# An antibody interface with malonate decarboxylase subunit gamma

The target sequence, from biotin-independent malonate decarboxylase subunit gamma: MSLPLRSLLDALFPRGHDVAVEDSVLTGTASTDDGEVTVIGTADKLEVGVDHALALAETVLASTAAHPHRPIVMLVDTAGQRLARRDELLGINGCFAHLAQTLDLARRRGARLVTLGYGESVSGGCG

The starting antibody Fv, numbered sequentially along each chain: VH: EVKLVESGGGLVAPGGSLKLSCAASGFDFELNPLSWVRQTPEKRLEWVAYISPLSKKIYYPDTVKGRFTISRDNAKNTLYLQMSSLKSEDTAIYYCIRNGFFSSYWGQGTTLTVSS VL: DVLMTQTPLSLPVSLGDQASISCRSSQTLLSKYGSNYLEWYLQKPGQSPKLLIYRASNRASGVPDRFSGSGSGTDFTLKISRVEAEDLGVYYCFQTFTYPRTFGGGTKLEIK

This is the structural model for those sequences.
């Protein structure tokens, strides 16, 4: 498991990165030809819960406050993005809405957002 | 199973040096930030060092800054704490910790005693 | 450095009692994003500390629901609704709001 994600990070950010995985949530920074980027995401086929979504949103808010124009790269483990009905009943949709609004605020303030799916296949998605 | 095993503790005279090791297994070591926390004989807990996965972020409290160096060898899945200019106040059990947003994994600890 | 003050230092109880432990910080632990960066740990005799509560009020995995955390800003409380023998030990609060991260002095929960 670690080798594929580490290999992906090395391939995406050959100039360097320092991305941590904590309870299957990715946070950190990376270097690109155009400067530093903020990296967020999911790992370990995580089915995103309330706490995970809030941690991601807080990271985006902190990045936007400190670096309003820094790009944000979101790496999504596509195998872990299925919403269960129980998660919907526990308000998980509200936390996804908060994350979505946070990302939209960052975009309106000049941050570029790139979303990449990985896992069983690596794919890109830009909003 | 997450496993963290500290070693290298012992008896050292004041002013001496010692290097602690923490062997890790059961998780993707190179993707995880790590910390050292110590527990004094009075049972006080003190955070003493943090290191990010690729060692680009390292933090210390003032009580140990300049005397302690945290480092990691991701190829060997090992965390280190190099301690120098040791004082009697550094006597403690030293714990290796895997940090998490919603979890915290601690080793069993290794004991440093600083005494004449 | 953020000073973390726990009261009481020792809390004698009978099994089945409710217990309440206070932690106060010298500055706010409430982030501008609405999270309180305070944790509670239990160290049972002969063991390393284990996480009970994160972000002031959330139980870590496997922690019984008789443990609850509350509070915000500078004042935090850990409650145990019905103390069991396995709950005995030393409880620590810990702030992760800013570096250096700092612990409270501990509260020993012990049998009367």
């Amino acid at each position: 498991m670690s080798l594929p994600l580490r290999s992906l990070l090395d391939a995406l950010f050959p100039r360097g990165h320092d991305v941590a995985v904590e309870d299957s949530v990715l946070t950190g920074t990376a270097s690109t030809d155009d400067g530093e980027v903020t990296v967020i995401g999911t790992a370990d086929k995580l089915e995103v819960g309330v706490d995970h979504a809030l941690a991601l949103a807080e990271t985006v808010l902190a990045s936007t406050a400190a670096h309003p124009h820094r790009p944000i790269v979101m790496l999504v483990d596509t195998a872990g993005q299925r919403l269960a009905r129980r998660d919907e009943l526990l308000g998980i949709n509200g936390c996804f809405a908060h994350l979505a609004q946070t990302l939209d605020l960052a975009r309106r303030r000049g941050a570029r957002l790139v979303t990449l799916g990985y896992g069983e296949s690596v794919s890109g998605g830009c909003g | 199973e997450v496993k963290l095993v500290e070693s290298g503790g012992g008896l050292v005279a004041p002013g001496g040096s010692l290097k602690l090791s923490c062997a890790a297994s059961g998780f993707d070591f190179e993707l995880n930030p790590l910390s050292w926390v110590r527990q004094t004989p009075e049972k006080r807990l003190e955070w003493v060092a943090y290191i990010s996965p690729l060692s680009k972020k390292i933090y210390y409290p003032d009580t140990v800054k300049g005397r302690f160096t945290i480092s990691r060898d991701n190829a060997k899945n090992t965390l280190y704490l190099q301690m120098s200019s040791l004082k009697s106040e550094d006597t403690a059990i030293y714990y290796c910790i895997r940090n998490g947003f919603f979890s915290s994994y601690w080793g069993q600890g290794t004991t440093l005693t600083v005494s004449s | 450095d953020v000073l973390m003050t726990q009261t009481p230092l020792s809390l004698p109880v009978s099994l089945g009692d409710q217990a309440s432990i206070s932690c106060r910080s010298s500055q706010t632990l409430l982030s501008k994003y609405g999270s309180n960066y305070l944790e509670w740990y239990l160290q049972k005799p002969g063991q390393s500390p284990k996480l009970l509560i994160y972000r002031a009020s959330n139980r870590a995995s496997g922690v019984p629901d008789r443990f609850s955390g509350s509070g915000s800003g500078t004042d935090f409380t850990l409650k145990i609704s019905r103390v069991e023998a396995e709950d005995l030990g030393v409880y620590y609060c810990f702030q992760t709001f800013t570096y250096p991260r700092t612990f409270g002095g501990g509260t020993k929960l012990e049998i009367k």

The site centred on target His17 to Thr27, a largely strand-forming stretch that carried the acidic Asp18, Glu22 and, in a loop, Asp23. The heavy chain lay along it and also reached target Arg6 on a nearby helix. The light chain faced a helical surface bearing target Asp51, Glu58 and Leu61.

All structures and outcomes here were predicted by a model and remain unverified by measurement. Each step applied two replacements to the incumbent, the best design so far.

## The heavy-chain loops along the target strand

Step 1 paired heavy-chain Ser52Thr with Gly100Phe, and the modelled complex appeared far less stable than the starting one. Heavy-chain Ser52 had hydrogen-bonded to target Asp18, while the glycine had just grazed target Glu22 and Asp23. The variant could not be placed reliably, so its contacts were unknown. Both replacements added bulk, which made crowding a plausible cause.

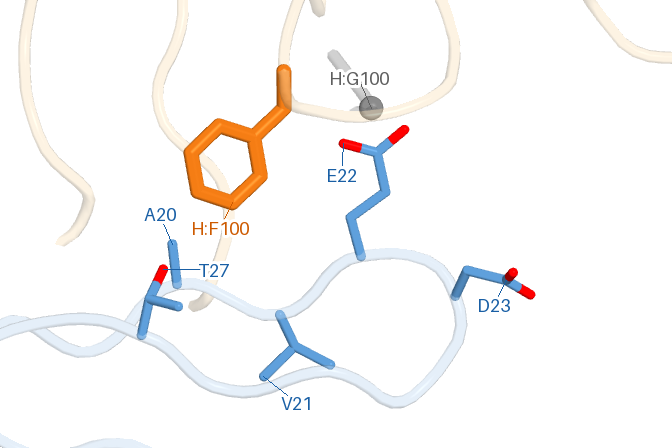
Heavy-chain Gly100Phe near target Glu22 and Asp23, with the old residue in gray, the new in orange and the target in blue. Here and below, any dashes link polar atoms that lie close in one sampled model; only those that persist from model to model count as bonds in the text.

In step 2, the heavy-chain Pro33Ala and Gly100Ser form was predicted to perform worse than the incumbent. The proline had rested against target Ala20 and Glu22, which alanine scarcely reached, and serine added no real contact. Heavy-chain Ser103 lost its backbone hydrogen bond to target Asp23, although heavy-chain Lys57 gained one to target Asp18. Looser packing may have been responsible, and the starting design stayed.

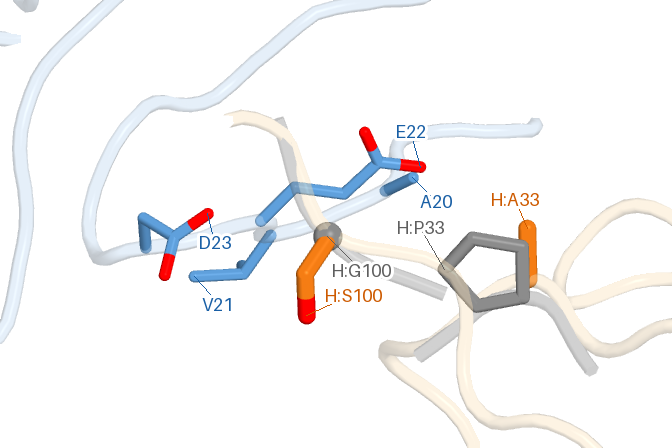
Heavy-chain Pro33Ala and Gly100Ser beside target Ala20 to Asp23.

In step 3, predicted affinity after heavy-chain Pro33Lys and light-chain Tyr33Ile stood above the incumbent's. Lysine kept the proline's contacts with target Ala20 and Glu22 and added a salt bridge to that glutamate. The tyrosine had lain against target Glu58, Leu61 and Ala62, hydrogen-bonding to the Leu61 backbone, whereas isoleucine settled against target Ala57 and Glu58. The new charge pair was a plausible source of the gain, but neither replacement was tested alone. Both were carried forward.

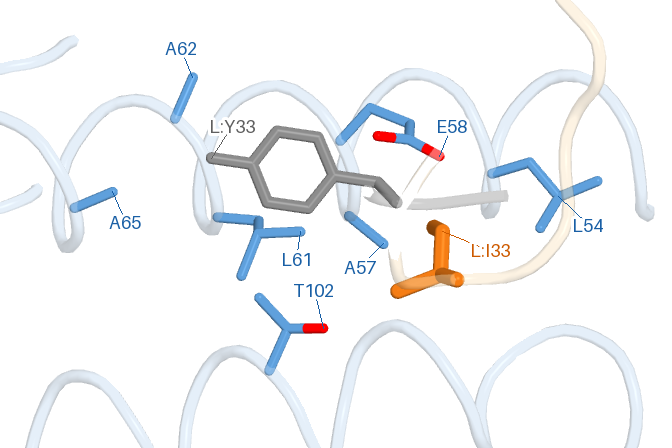
Light-chain Tyr33Ile beside target Ala57, Glu58, Leu61 and Ala62.

Following heavy-chain Pro53Arg and light-chain Ser35Ile in step 4, the antibody was expected to bind far more weakly. Arginine kept the proline's contacts with target Val19 and Ala20 and added hydrogen bonds to target His17 and Val19, while isoleucine firmed up a faint contact with target Leu54. However, heavy-chain Ser52 and Lys56 both lost hydrogen bonds to target Asp18. Replacing a rigid proline may have unsettled its neighbours, and the pair was dropped.

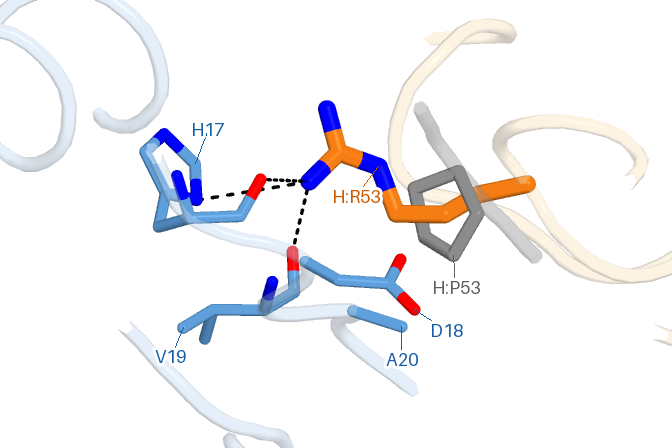
Heavy-chain Pro53Arg against target His17 to Ala20.

## Heavy-chain CDR-H3 and its neighbouring loops

Step 5 brought heavy-chain Ser52Tyr and Phe102Tyr, whose computed effect was to weaken binding greatly. The serine had hydrogen-bonded to target Asp18, and the phenylalanine had nestled against target Asp23, Asp51 and His52. No dependable arrangement emerged for the variant, which was discarded. As in step 1, a larger residue at heavy-chain position 52 accompanied a large loss, suggesting limited room without proving it.

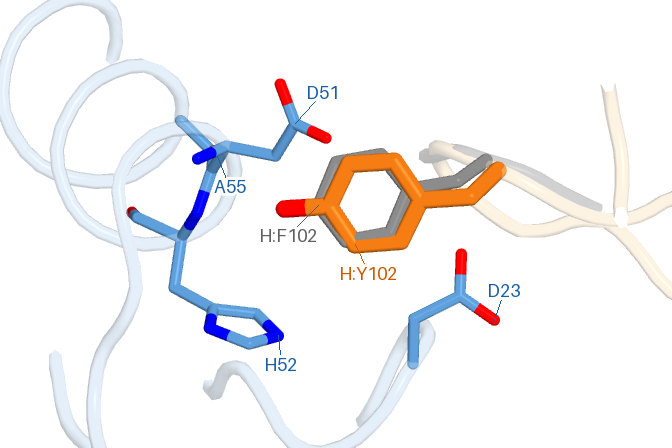
Heavy-chain Phe102Tyr near target Asp23, Asp51, His52 and Ala55.

For heavy-chain Asn32Asp and Phe102Ser in step 6, the model reported impaired binding. Aspartate, like the asparagine before it, only brushed target Val21. Serine kept the backbone hydrogen bond to target Asp23, which needs no particular side chain, but lost the ring's contacts with target Asp23, Asp51 and His52. Heavy-chain Phe101 took up some of these, apparently too little to compensate, and the incumbent stayed.

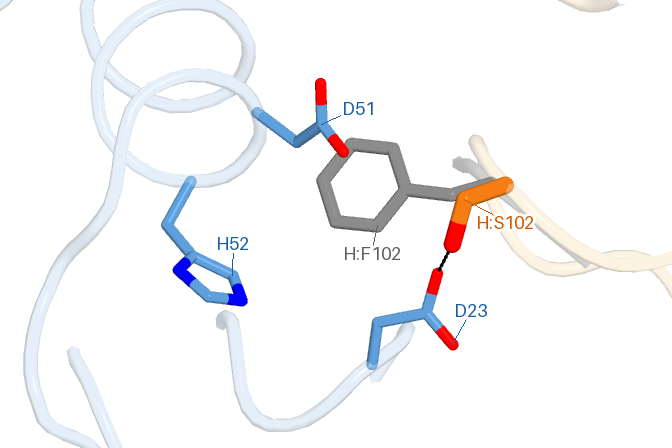
Heavy-chain Phe102Ser facing target Asp23, Asp51 and His52.

Carrying heavy-chain Glu30Lys and Phe102Lys in step 7, the modelled complex appeared far less stable than the incumbent. The first replacement reversed a charge that had formed a salt bridge with target Arg6, and the second removed the ring beside target His52. Repulsion and lost packing were both reasonable explanations, but there was no trustworthy structure to check them against. Neither replacement was kept.

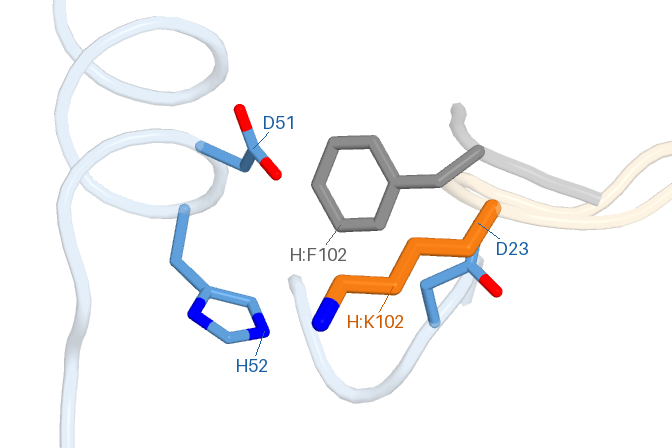
Heavy-chain Phe102Lys laid onto the earlier design's pose, near target Asp23, Asp51 and His52.

## The flanks at target Arg6, Asp18 and Glu58

In step 8, the heavy-chain Glu30Asp and Leu54Ser form was predicted to outperform the incumbent. The shorter acid preserved the salt bridge with target Arg6. Serine gave up the leucine's contact with target His17 but added a side-chain hydrogen bond to target Asp18 alongside the existing backbone one, probably a better match for that carboxylate. Elsewhere, heavy-chain Lys56 traded a backbone bond to target Asp18 for a salt bridge with target Glu36, and light-chain Tyr37 gained a hydrogen bond to target Glu58. This variant became the incumbent.

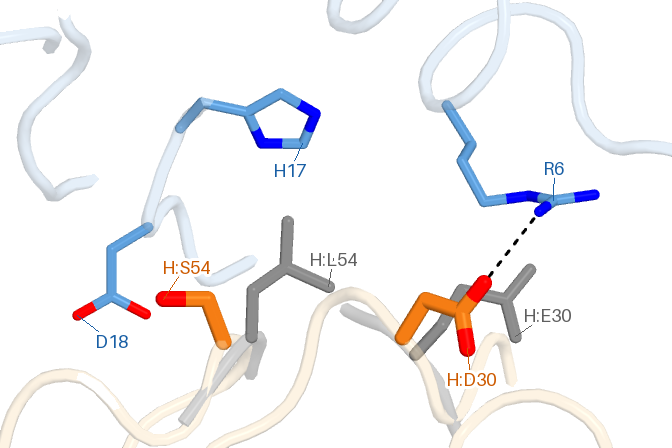
Heavy-chain Leu54Ser and Glu30Asp with target Arg6, His17 and Asp18.

In step 9, computed affinity after light-chain Ile33Leu and Asn58Asp stood about level with the incumbent's. Leucine kept the isoleucine's contacts with target Glu58 and Leu61, exchanging target His98 for Leu54 and Ala57. Aspartate put a negative charge near target Asp51, which the asparagine had hardly touched. The two effects may have cancelled, or both may have been small, and neither replacement was adopted.

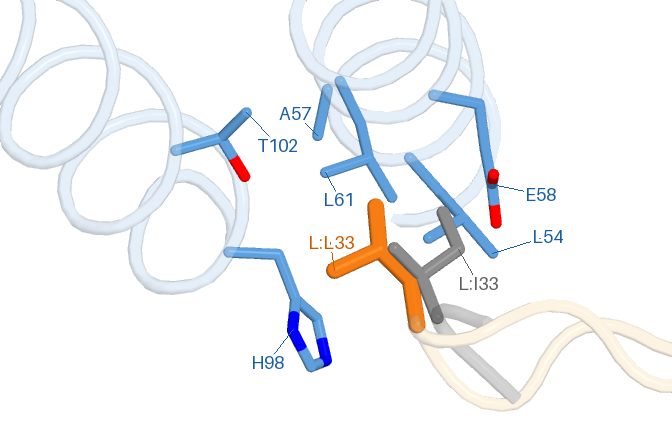
Light-chain Ile33Leu among target Leu54, Ala57, Glu58, Leu61 and His98.

Following heavy-chain Asp30Asn and light-chain Ser35Leu in step 10, the antibody was expected to bind about as strongly as before. Asparagine still lay against target Arg6 but could not form the salt bridge. Leucine made real contact with target Leu54, which the serine had only skimmed. Added hydrophobic contact may have offset the lost charge pair, and the incumbent remained.

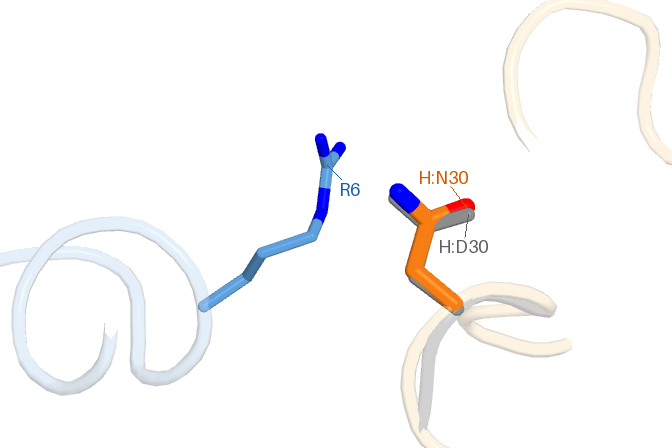
Heavy-chain Asp30Asn next to target Arg6.

## The target strand from His17 to Glu22

Step 11 introduced heavy-chain Lys33Thr and Phe101Val, which left predicted binding about as it was. Threonine replaced the salt bridge to target Glu22 with side-chain and backbone hydrogen bonds. Valine still met target Glu22 and held the backbone bond to target Asp23, but lost the ring's reach to target Val25, Thr27 and Ala55. Neither the charge nor this ring seemed indispensable in that combination, though the pair was not carried forward.

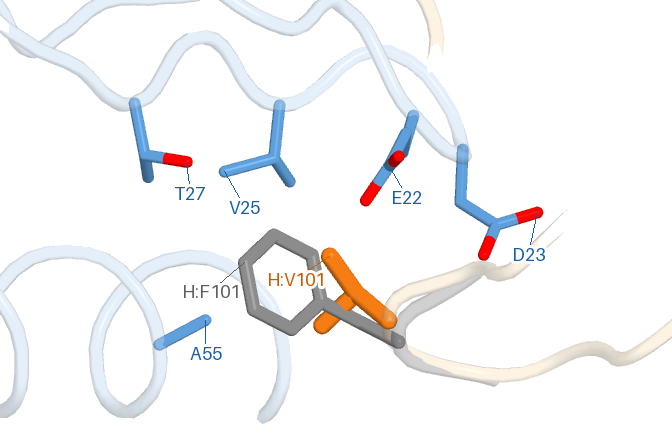
Heavy-chain Phe101Val near target Glu22, Asp23, Val25, Thr27 and Ala55.

For heavy-chain Pro53Arg and light-chain Ile33Phe in step 12, the model reported severely impaired binding. Arginine again reached beyond the proline's contacts, bonding to the backbone of target His17, while heavy-chain Lys56 lost its salt bridge with target Glu36. Phenylalanine kept contact with target Glu58 and Leu61 but not His98. Large losses with two different partners cast suspicion on the arginine despite its extra contacts, and the incumbent held.

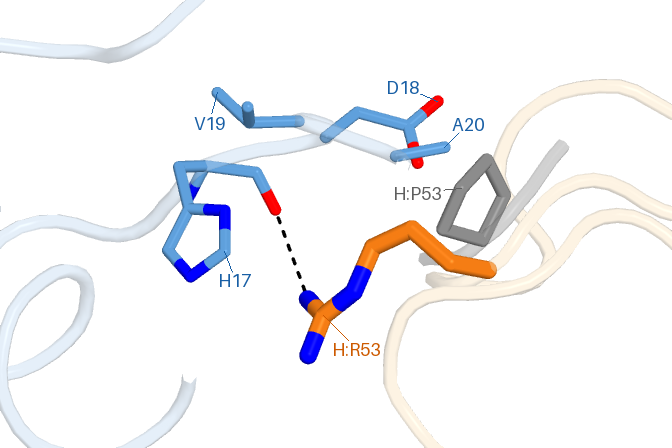
Heavy-chain Pro53Arg alongside target His17, Asp18, Val19 and Ala20.

## The helical surface around target Asp51

Carrying heavy-chain Phe102Trp and light-chain Ile33Leu in step 13, the modelled complex appeared more stable than the incumbent. Tryptophan met the same target Asp23, Asp51 and His52 as phenylalanine and kept the backbone bond to Asp23. Leucine retained target Glu58 and Leu61 and touched Ala57 in place of His98. The larger ring may have filled its site better, since the leucine had brought no net gain in step 9, but its partner there could have masked a benefit. Both replacements were kept.

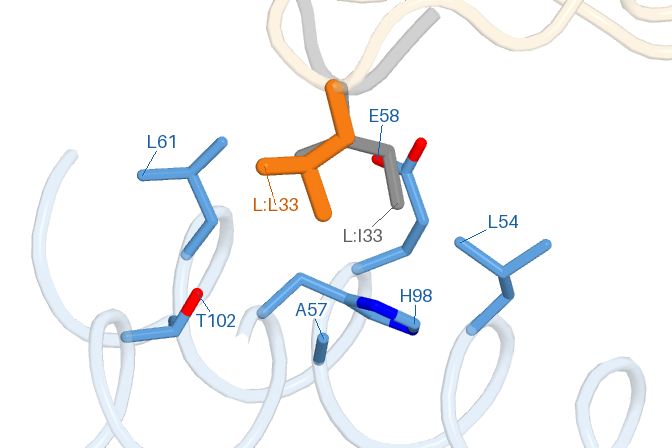
Light-chain Ile33Leu beside target Ala57, Glu58, Leu61 and His98.

In step 14, the light-chain Lys32Ile and Arg55Glu form was predicted to perform worse than the incumbent. The lysine had only grazed target Leu61, and isoleucine made no lasting contact. The arginine had formed a salt bridge with target Asp51 and leaned on target Leu54, whereas glutamate set one acid beside another. Turning attraction into repulsion was the likelier cause, and the variant was dropped.

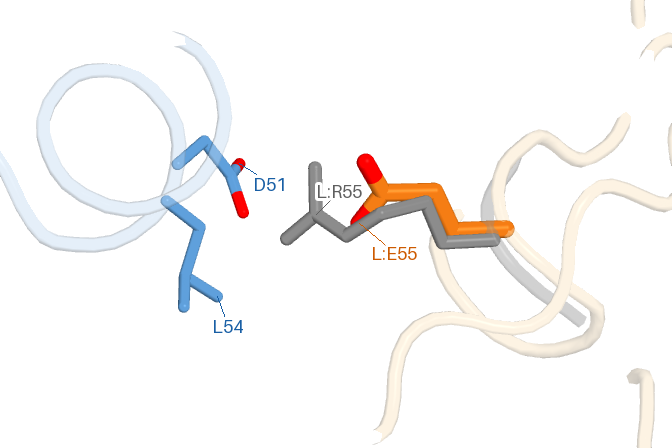
Light-chain Arg55Glu near target Asp51 and Leu54.

## Heavy-chain CDR-H1 at target Val21 and Glu22

In step 15, predicted affinity after heavy-chain Asn32Tyr and Lys33Tyr stood below the incumbent's. Heavy-chain Tyr32 made fuller contact with target Val21, and heavy-chain Tyr33 still lay against target Ala20 and Glu22, but without the salt bridge. The antibody shifted on the target, and heavy-chain Lys56 lost its pairing with target Glu36. Two adjacent rings may have been too bulky, and neither was kept.

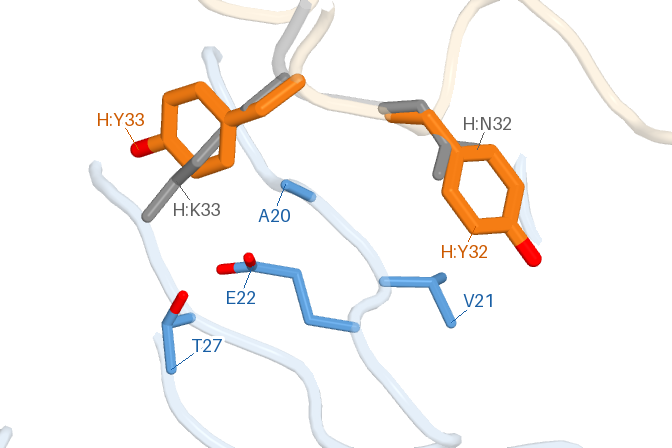
Heavy-chain Lys33Tyr and Asn32Tyr near target Ala20, Val21 and Glu22.

## The whole interface

The best design came from step 13 and was predicted to bind far better than the start, with a confidently modelled interface. It carried heavy-chain Glu30Asp, Pro33Lys, Leu54Ser and Phe102Trp, together with light-chain Tyr33Leu.

Its sequence: VH: EVKLVESGGGLVAPGGSLKLSCAASGFDFDLNKLSWVRQTPEKRLEWVAYISPSSKKIYYPDTVKGRFTISRDNAKNTLYLQMSSLKSEDTAIYYCIRNGFWSSYWGQGTTLTVSS VL: DVLMTQTPLSLPVSLGDQASISCRSSQTLLSKLGSNYLEWYLQKPGQSPKLLIYRASNRASGVPDRFSGSGSGTDFTLKISRVEAEDLGVYYCFQTFTYPRTFGGGTKLEIK

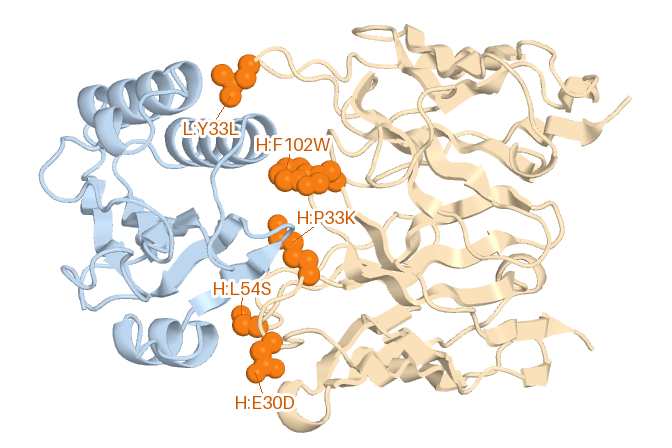
The final complex, with the target in pale blue, the antibody in pale orange and side chains that differ from the start as orange spheres.

The predictions favored hydrogen-bond donors and positive charges facing this target's acids. Small serines at heavy-chain positions 52 and 54 served target Asp18, heavy-chain Lys56 met target Glu36, and light-chain Arg55 met target Asp51. Target Glu22 suited lysine at heavy-chain position 33, with threonine tolerated in one pairing. Target Arg6 suited an acid at heavy-chain position 30, where asparagine was likewise tolerated.

For shape, they favored proline at heavy-chain position 53, a large ring such as tryptophan at heavy-chain position 102, and an aliphatic residue at light-chain position 33. Backbone hydrogen bonds tied heavy-chain Leu31 to target Val21, and heavy-chain Phe101 and Trp102 to target Asp23.

Although replacements always came in pairs, the predictions argued against enlarging heavy-chain Ser52 or Gly100, putting arginine at heavy-chain position 53, removing the ring at heavy-chain position 102, or placing tyrosines at both heavy-chain positions 32 and 33. They also disfavored reversing the charges that faced target Arg6 and Asp51.